The binder covered a mostly helical patch on an antibiotic biosynthesis monooxygenase from Actinomycetota. Small hydrophobic side chains lay exposed there among charged ones, with an acidic loop alongside.

Target sequence: MDPLYLVAVIKPKAEGAATVREFLDSMIAATRDEDGCEMYDLVVGDDDPSTWLMIEKWSSREHWDAHMVTPHVAKGNEALAGLLREPTELRFYSAK

Starting minibinder, 85 residues: MRAEEEIERLVALYEMFFEKREEVYAAWYERSVAKAIAEGKSAGEILEAERRIERSYDRYARNLMEVFFEDLQAILRAAEEEEER

Folding the sequences together gives this model.
């Protein structure tokens, strides 16, 4: 299977950051238990701490497709609406 | 009643998740088999790929039901607390 790499760019509003972090912590725990989740790490930019990145690796594109139809993703996306400066951006990468 | 309406919405939402799951896994299975044939994989290799997809499918189905019941319990507990006030 061809692994999938992606980065989700998350830009919380300053006043919503603590709430966003709580939802992300719950989503991280649920996501790491999913089949095919190999990496799901929240990081911040040293040069721009107001932008957070979710660094993800999945065993295949199909594992990620299944992840996207889970309740924890849908609930997280709904809860974060209005708390972000911009909609979450997804950037996809391939190995080599 | 809010609880009744919330339960109806919960059921509809999870029916959608089950339907989407079927679509995603059907497509995954079809692509996996087609790729294996094009690559000249053995019958044993094809069977192993199918079993990996089936394990993922079963795990997802169990998780989906578990989360549904957790959500249902939350609605029912909230309704019970409102009655006690």
């Amino acid at each position: 299977m061809d692994p999938l790499y992606l980065v989700a760019v998350i830009k919380p509003k300053a006043e919503g950051a603590a709430t966003v972090r709580e939802f992300l912590d719950s989503m991280i725990a649920a996501t790491r238990d999913e089949d095919g989740c190999e990496m799901y790490d929240l990081v911040v930019g040293d040069d721009d701490p107001s932008t957070w990145l979710m660094i993800e690796k999945w065993s295949s594109r199909e594992h990620w497709d299944a992840h996207m139809v889970t309740p924890h993703v849908a609930k997280g996306n709904e809860a974060l609406a209005g708390l972000l400066r911009e909609p979450t951006e997804l950037r996809f990468y391939s190995a080599k | 009643m809010r609880a009744e309406e919330e339960i109806e919405r919960l059921v509809a939402l999870y029916e959608m998740f089950f339907e989407k799951r079927e679509e995603v896994y059907a497509a995954w299975y079809e692509r996996s088999v087609a790729k294996a044939i094009a690559e000249g994989k053995s019958a044993g290799e094809i069977l192993e790929a199918e079993r990996r997809i089936e394990r993922s499918y079963d795990r997802y189905a169990r998780n989906l039901m578990e989360v549904f019941f957790e959500d249902l319990q939350a609605i029912l507990r909230a309704a019970e607390e409102e009655e006690e006030r």

Structures were computer predictions, and every binding outcome was calculated from them rather than measured.

At the start, the binder's first helix ran along the target from Glu62 to Ala74, while its second reached the target's Asp35, Pro71 and Lys75. Each design was made from the baseline, the best sequence up to that point, and compared with it. Edited positions are always the binder's, and the residues they contact are the target's.

The first design put tyrosine in place of Val24 and phenylalanine in place of Arg31. Predicted binding was much weaker, with no reliable placement on the target. Val24 had rested against Asp65 and Ala66, where a ring may have been cramped, and phenylalanine could not replace Arg31's salt bridge to Glu62.

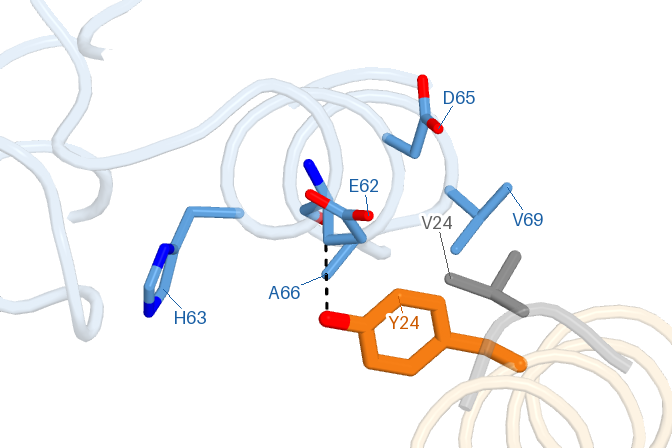
Tyrosine in place of Val24 near the target's Asp65 and Ala66, with the old side chain gray, the new one orange and target residues blue. Each close-up shows one of several predicted models, with close polar atoms joined by dashes; the discussion ignores those that don't recur across predictions.

Glutamine in place of both Phe17 and Val67, with tyrosine in place of Trp28, left predicted binding far weaker. The complex became uncertain. Both glutamines replaced hydrophobic neighbors of the target's Pro71, whose ring offers little to a polar amide.

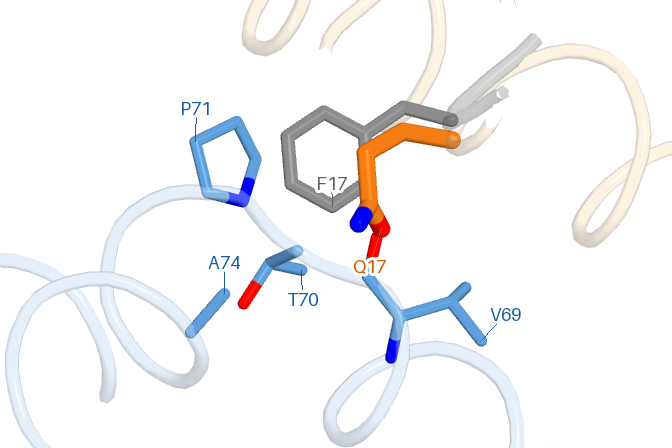
Glutamine in place of Phe17, overlaid on the baseline pose beside the target's Val69, Pro71 and Ala74.

With threonine in place of Val24, proline in place of Ser56 and asparagine in place of Asp71, predicted binding weakened sharply. No dependable arrangement emerged. Proline can disrupt a helix and lacks the hydroxyl available for Ser56's hydrogen bond to Asp35, while asparagine lacks the charge that paired with the target's Lys75.

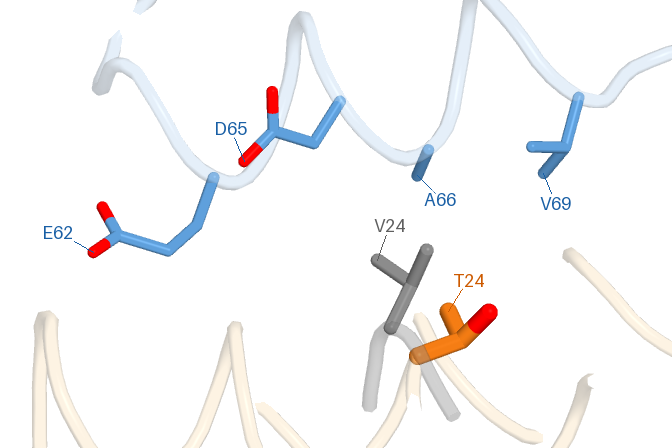
Threonine in place of Val24, overlaid on the baseline pose near the target's Asp65 and Ala66.

Another design carried serine in place of Arg59, phenylalanine in place of Tyr60 and glutamine in place of Leu64. Its predicted binding was much weaker and its position unresolved. The edits removed, respectively, the charge paired with Asp35, the hydroxyl bonded to Val69's backbone and hydrophobic cover for Pro71. Any of these could have mattered.

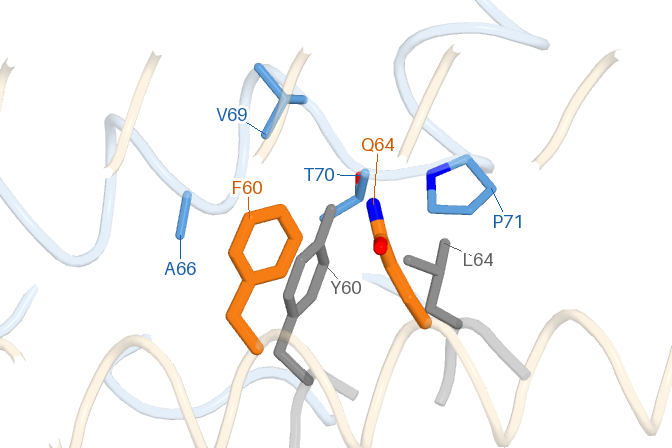
Phenylalanine in place of Tyr60 and glutamine in place of Leu64, with the target's Val69, Thr70 and Pro71.

Leucine in place of Tyr14, methionine in place of Tyr25 and serine in place of Trp28 gave far weaker predicted binding. The binder had no convincing fit, perhaps because it lost the broad aromatic faces that had covered Pro71, Ala66, Glu62 and His63.

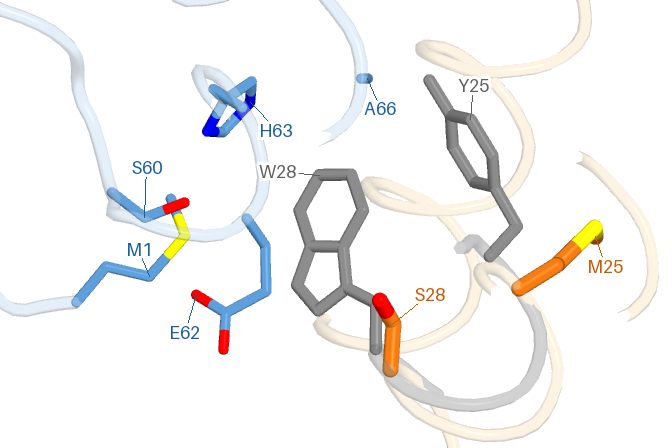
Serine in place of Trp28 and methionine in place of Tyr25, overlaid on the baseline pose by the target's Glu62, His63 and Ala66.

For leucine in place of Lys20 and phenylalanine in place of Arg52, predicted binding was far weaker, and the docking was uncertain. Lys20 had leaned on Val69 and Arg52 had only grazed Met1, so the old contacts hardly explained a loss this large.

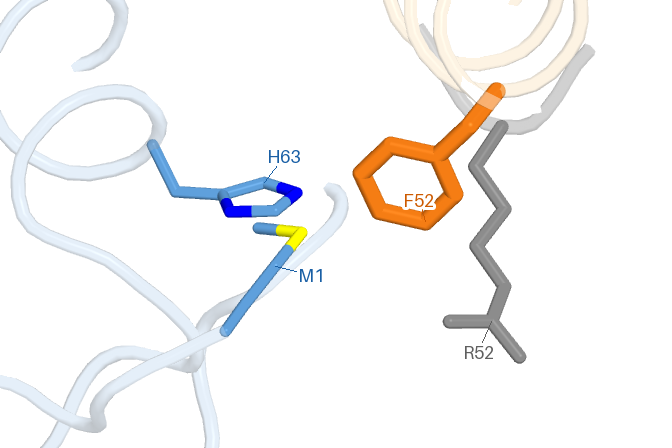
Phenylalanine in place of Arg52, with the target's Met1 and His63.

Arginine in place of Glu50, lysine in place of Arg59 and phenylalanine in place of Val67 made predicted binding much stronger. Valine had touched only Pro71, whereas the larger ring also reached Ala30 and His72, plausibly filling spare room. Lys59 stayed against Asp35 but moved the salt bridge from there to Asp33, and position 50 made no lasting contact either way. No edit could be credited alone, and all three entered the baseline.

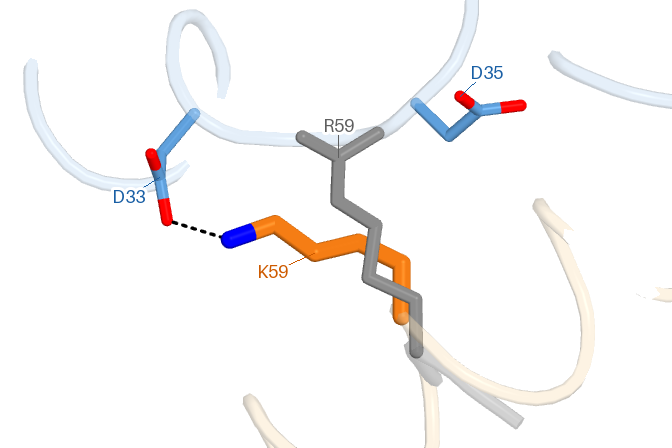
Lysine in place of Arg59 beside the target's Asp33 and Asp35.

Next came tryptophan in place of Phe17, alanine in place of Val24 and phenylalanine in place of Leu64. Predicted binding was much weaker, without a trustworthy complex. Two enlarged side chains may together have crowded the target's Pro71, while alanine offered less surface to Ala66 and Val69.

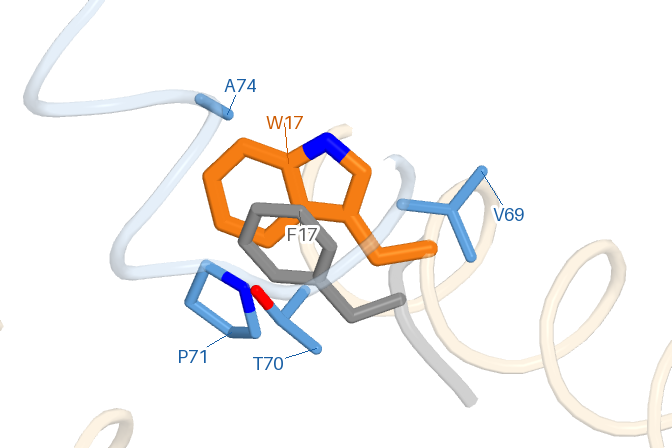
Tryptophan in place of Phe17, with the target's Thr70, Pro71 and Ala74.

Arginine in place of Asn63 and alanine in place of Gln73 greatly weakened predicted binding. Asn63 had merely brushed the acidic loop, and arginine formed a salt bridge with Asp33. However, the binder's Lys59 lost its own bridge to Asp33 and its packing on Asp35, suggesting competition between the positive side chains. Position 73 stayed off the interface.

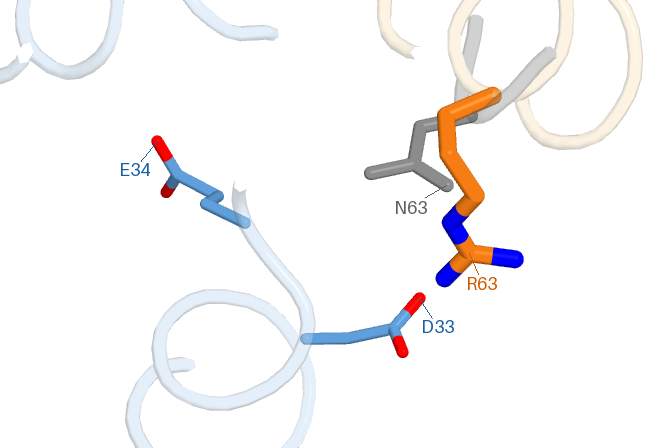
Arginine in place of Asn63 beside the target's Asp33 and Glu34.

A design with aspartate in place of Phe17, phenylalanine in place of Trp28 and leucine in place of Phe67 had far weaker predicted binding. Its placement was unreliable. A charge against the target's Pro71 would be costly to bury, and the other edits shrank side chains that had spanned neighboring target residues.

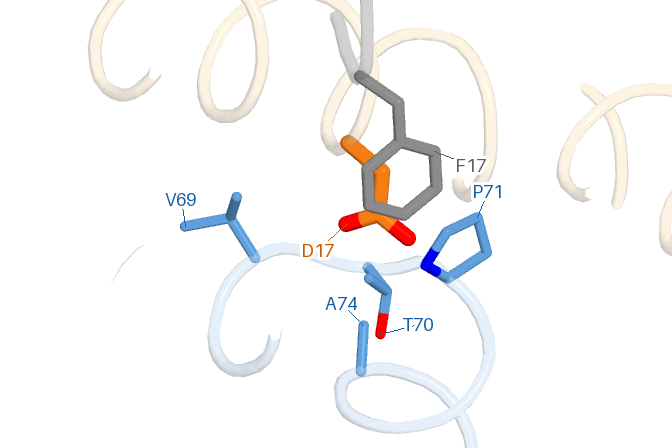
Aspartate in place of Phe17, with the target's Thr70, Pro71 and Ala74.

Isoleucine in place of Phe17, histidine in place of Trp28 and tyrosine in place of Arg31 produced much weaker predicted binding and no settled complex. Isoleucine kept position 17 hydrophobic, but the target's Glu62 lost both its tryptophan cover and its positive partner, a possible cause.

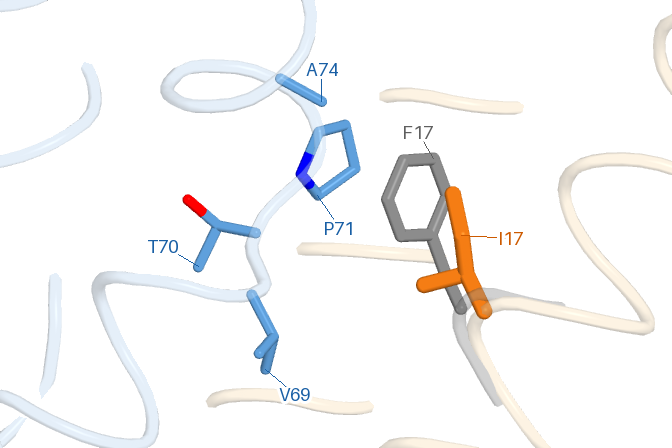
Isoleucine in place of Phe17, overlaid on the baseline pose near the target's Thr70, Pro71 and Ala74.

With asparagine in place of Tyr25, glutamine in place of Arg52 and glutamate in place of Tyr60, predicted binding became far weaker. Asn25 let go of Ala66, while Gln52 still just grazed Met1. Glu60 abandoned tyrosine's contacts with Ala66, Val69 and Thr70 for a hydrogen bond to Asp35's backbone, which brought it near the like charge of Glu34, probably a poor trade.

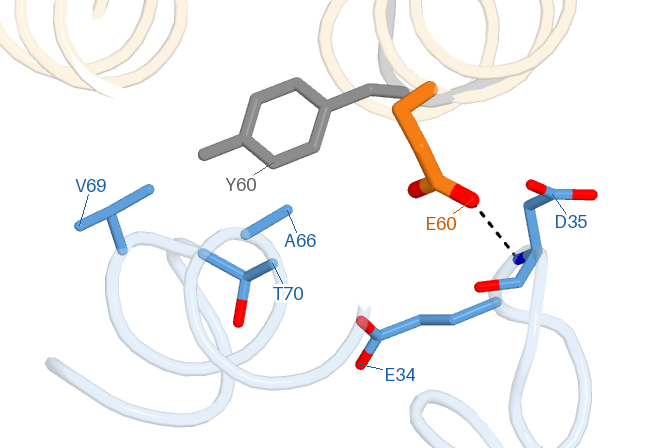
Glutamate in place of Tyr60, with the target's Glu34, Asp35, Val69 and Thr70.

Arginine in place of Trp28, phenylalanine in place of Arg52 and asparagine in place of Phe67 left predicted binding much weaker. No clear docking remained. Arginine might have complemented Glu62, but the design gave up the rings lying on His63 and Pro71, one at each end of the patch.

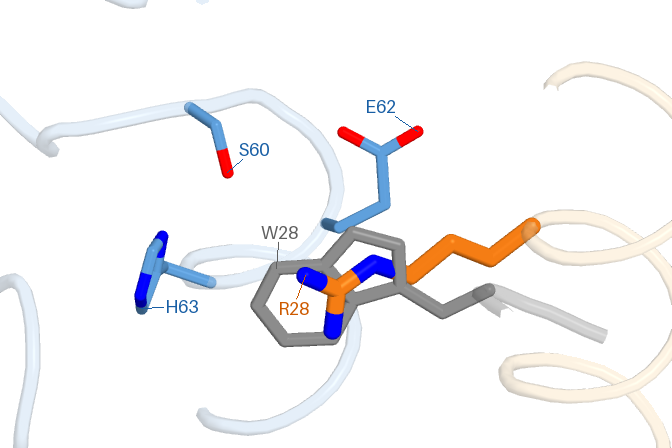
Arginine in place of Trp28 near the target's Glu62 and His63.

Methionine in place of Val24 and phenylalanine in place of Leu64 left predicted binding about the same. Methionine kept Ala66 and Val69 and added Asp65, while phenylalanine sat on Pro71 as leucine had. Both sites apparently had room for these larger hydrophobic groups, but the baseline stood.

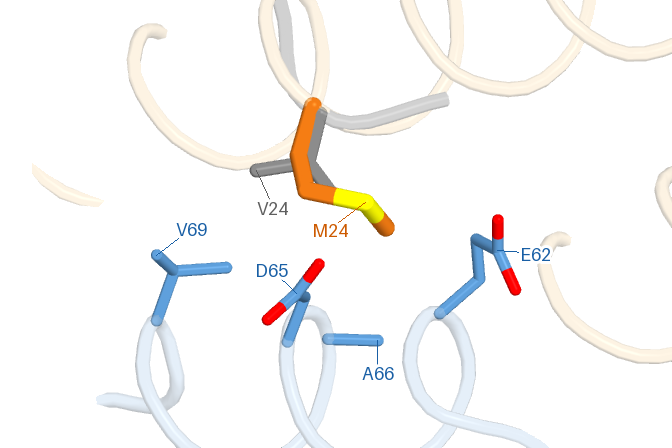
Methionine in place of Val24, with the target's Asp65, Ala66 and Val69.

Lysine in place of Arg2, valine in place of Phe17 and serine in place of Arg21 brought much stronger predicted binding. Valine kept Pro71 but gave up Thr70 and Ala74. Serine, unlike the arginine, lightly touched Val69, and position 2 remained out of contact. Elsewhere, the binder's Leu13 gained packing on Lys75 and its Val24 on Asp65, and Ser56 regained a hydrogen bond to Asp35. Smaller side chains may have let the helix settle better. These edits were carried forward together.

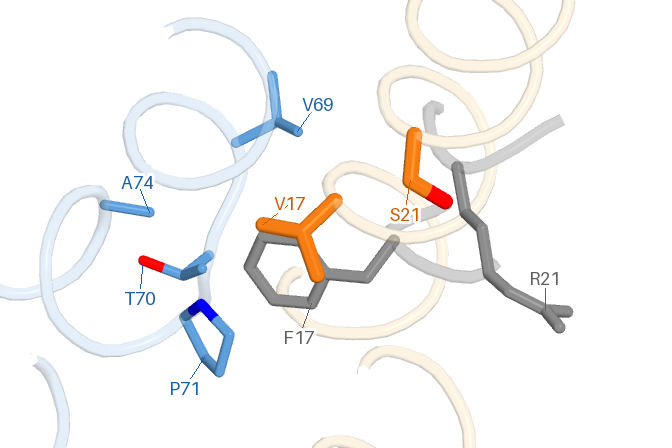
Valine in place of Phe17 and serine in place of Arg21, with the target's Val69 and Pro71.

Serine in place of Met1 and arginine in place of Ala61 strengthened predicted binding. Neither position touched the target steadily before or after, so contacts did not explain the gain. Both edits joined the baseline.

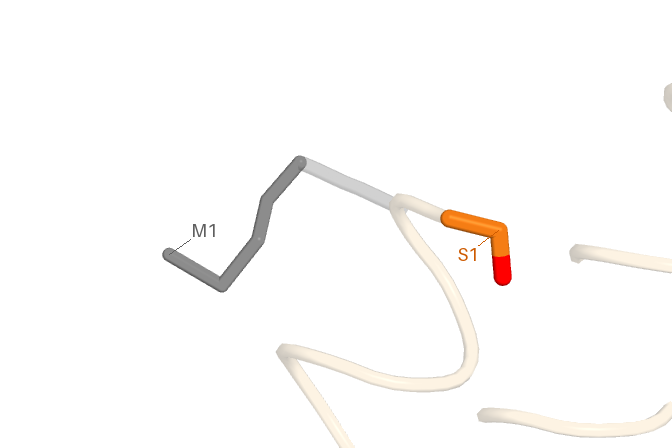
Serine in place of Met1, with the old binder overlaid on the new pose and no target residue near enough to draw.

Asparagine in place of Lys35, glutamate in place of Lys59 and arginine in place of Tyr60 made predicted binding far weaker. Lys59 had lain against Asp33 and Asp35, and glutamate, presumably repelled, lost both. Arg60 left Val69 and Thr70 to hydrogen-bond with Ala66's backbone. Position 35 lost only a faint contact with Met1.

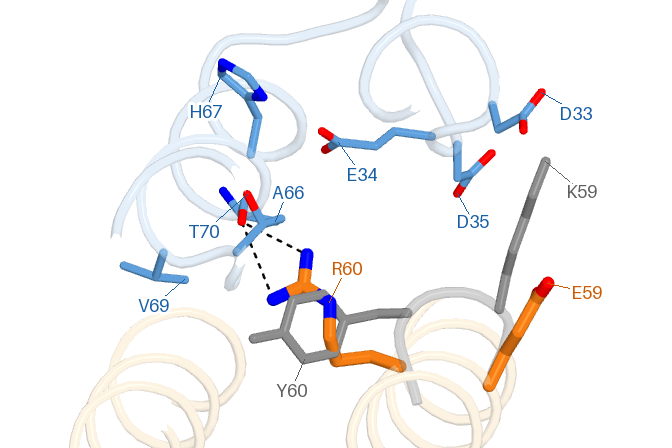
Arginine in place of Tyr60 and glutamate in place of Lys59, with the target's Asp33, Asp35, Ala66 and Val69.

With isoleucine in place of both Ser21 and Phe67, predicted binding was much weaker. Ile21 gained packing on Ala66 and Val69, but Ile67 no longer reached Ala30 or Pro71, and the binder's Tyr60 slipped out of its packing on Val69. Added bulk at 21, the missing ring at 67, or both may have unseated the binder.

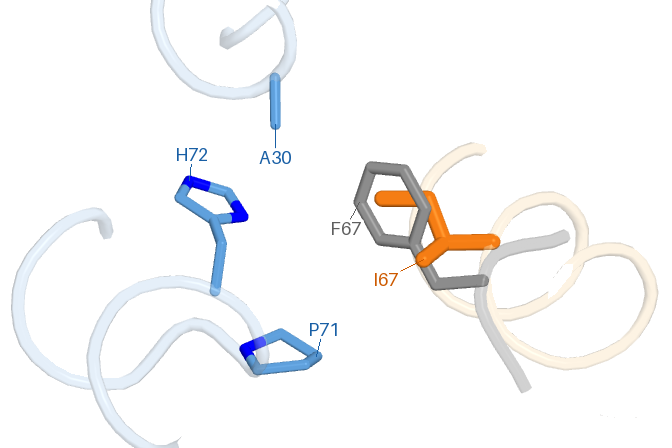
Isoleucine in place of Phe67, with the target's Ala30, Pro71 and His72.

Isoleucine in place of Val24, tryptophan in place of Tyr25 and methionine in place of Lys35 gave far weaker predicted binding. Positions 24 and 25 kept the same partners, and only the slight touch of position 35 on Met1 disappeared. The contacts left the drop largely unexplained.

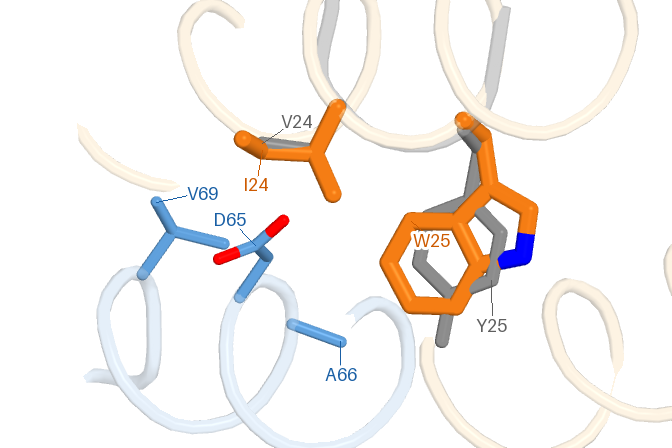
Isoleucine in place of Val24 and tryptophan in place of Tyr25, with the target's Asp65, Ala66 and Val69.

The best design overall carried Ser1, Lys2, Val17, Ser21, Arg50, Lys59, Arg61 and Phe67. Its modelled interface was confident, and its predicted binding was much stronger than the starting binder's.

Final sequence: SKAEEEIERLVALYEMVFEKSEEVYAAWYERSVAKAIAEGKSAGEILEARRRIERSYDKYRRNLMEFFFEDLQAILRAAEEEEER

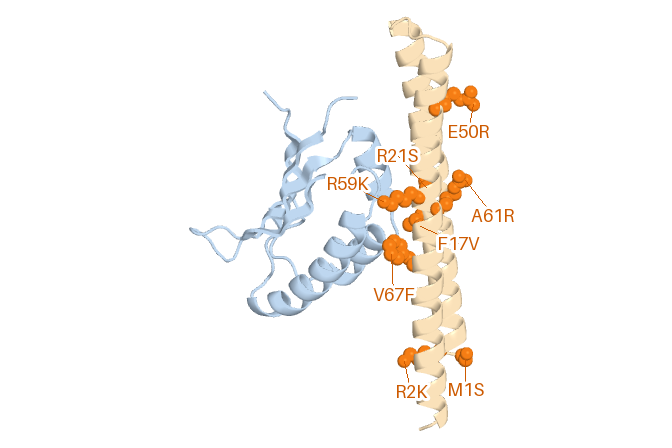
The final complex, with the target pale blue, the binder pale orange and side chains differing from the start as orange spheres.

Because edits came in groups, the preferences at single positions remained inferences. The predictions favored hydrophobic cover around the target's Val69 and Pro71, supplied by the binder's Tyr14, a compact Val17, Leu64 and an aromatic Phe67 extending to Ala30, with a small serine at 21. They favored keeping Tyr60, whose ring and hydroxyl could serve the target's Val69 and Thr70, along with Val24 and Tyr25 over Ala66 and Trp28 over Glu62 and His63.

Around that core, the predictions favored complementary polar groups: the binder's Arg31 opposite Glu62, its Ser56 and Lys59 at the Asp33–Asp35 loop, and its Asp71 opposite Lys75. They disfavored designs that put strongly polar groups against the target's Pro71, placed acids beside its acidic loop, added a rival positive charge at binder position 63, or gave up the binder's Trp28, Tyr60 or Phe67.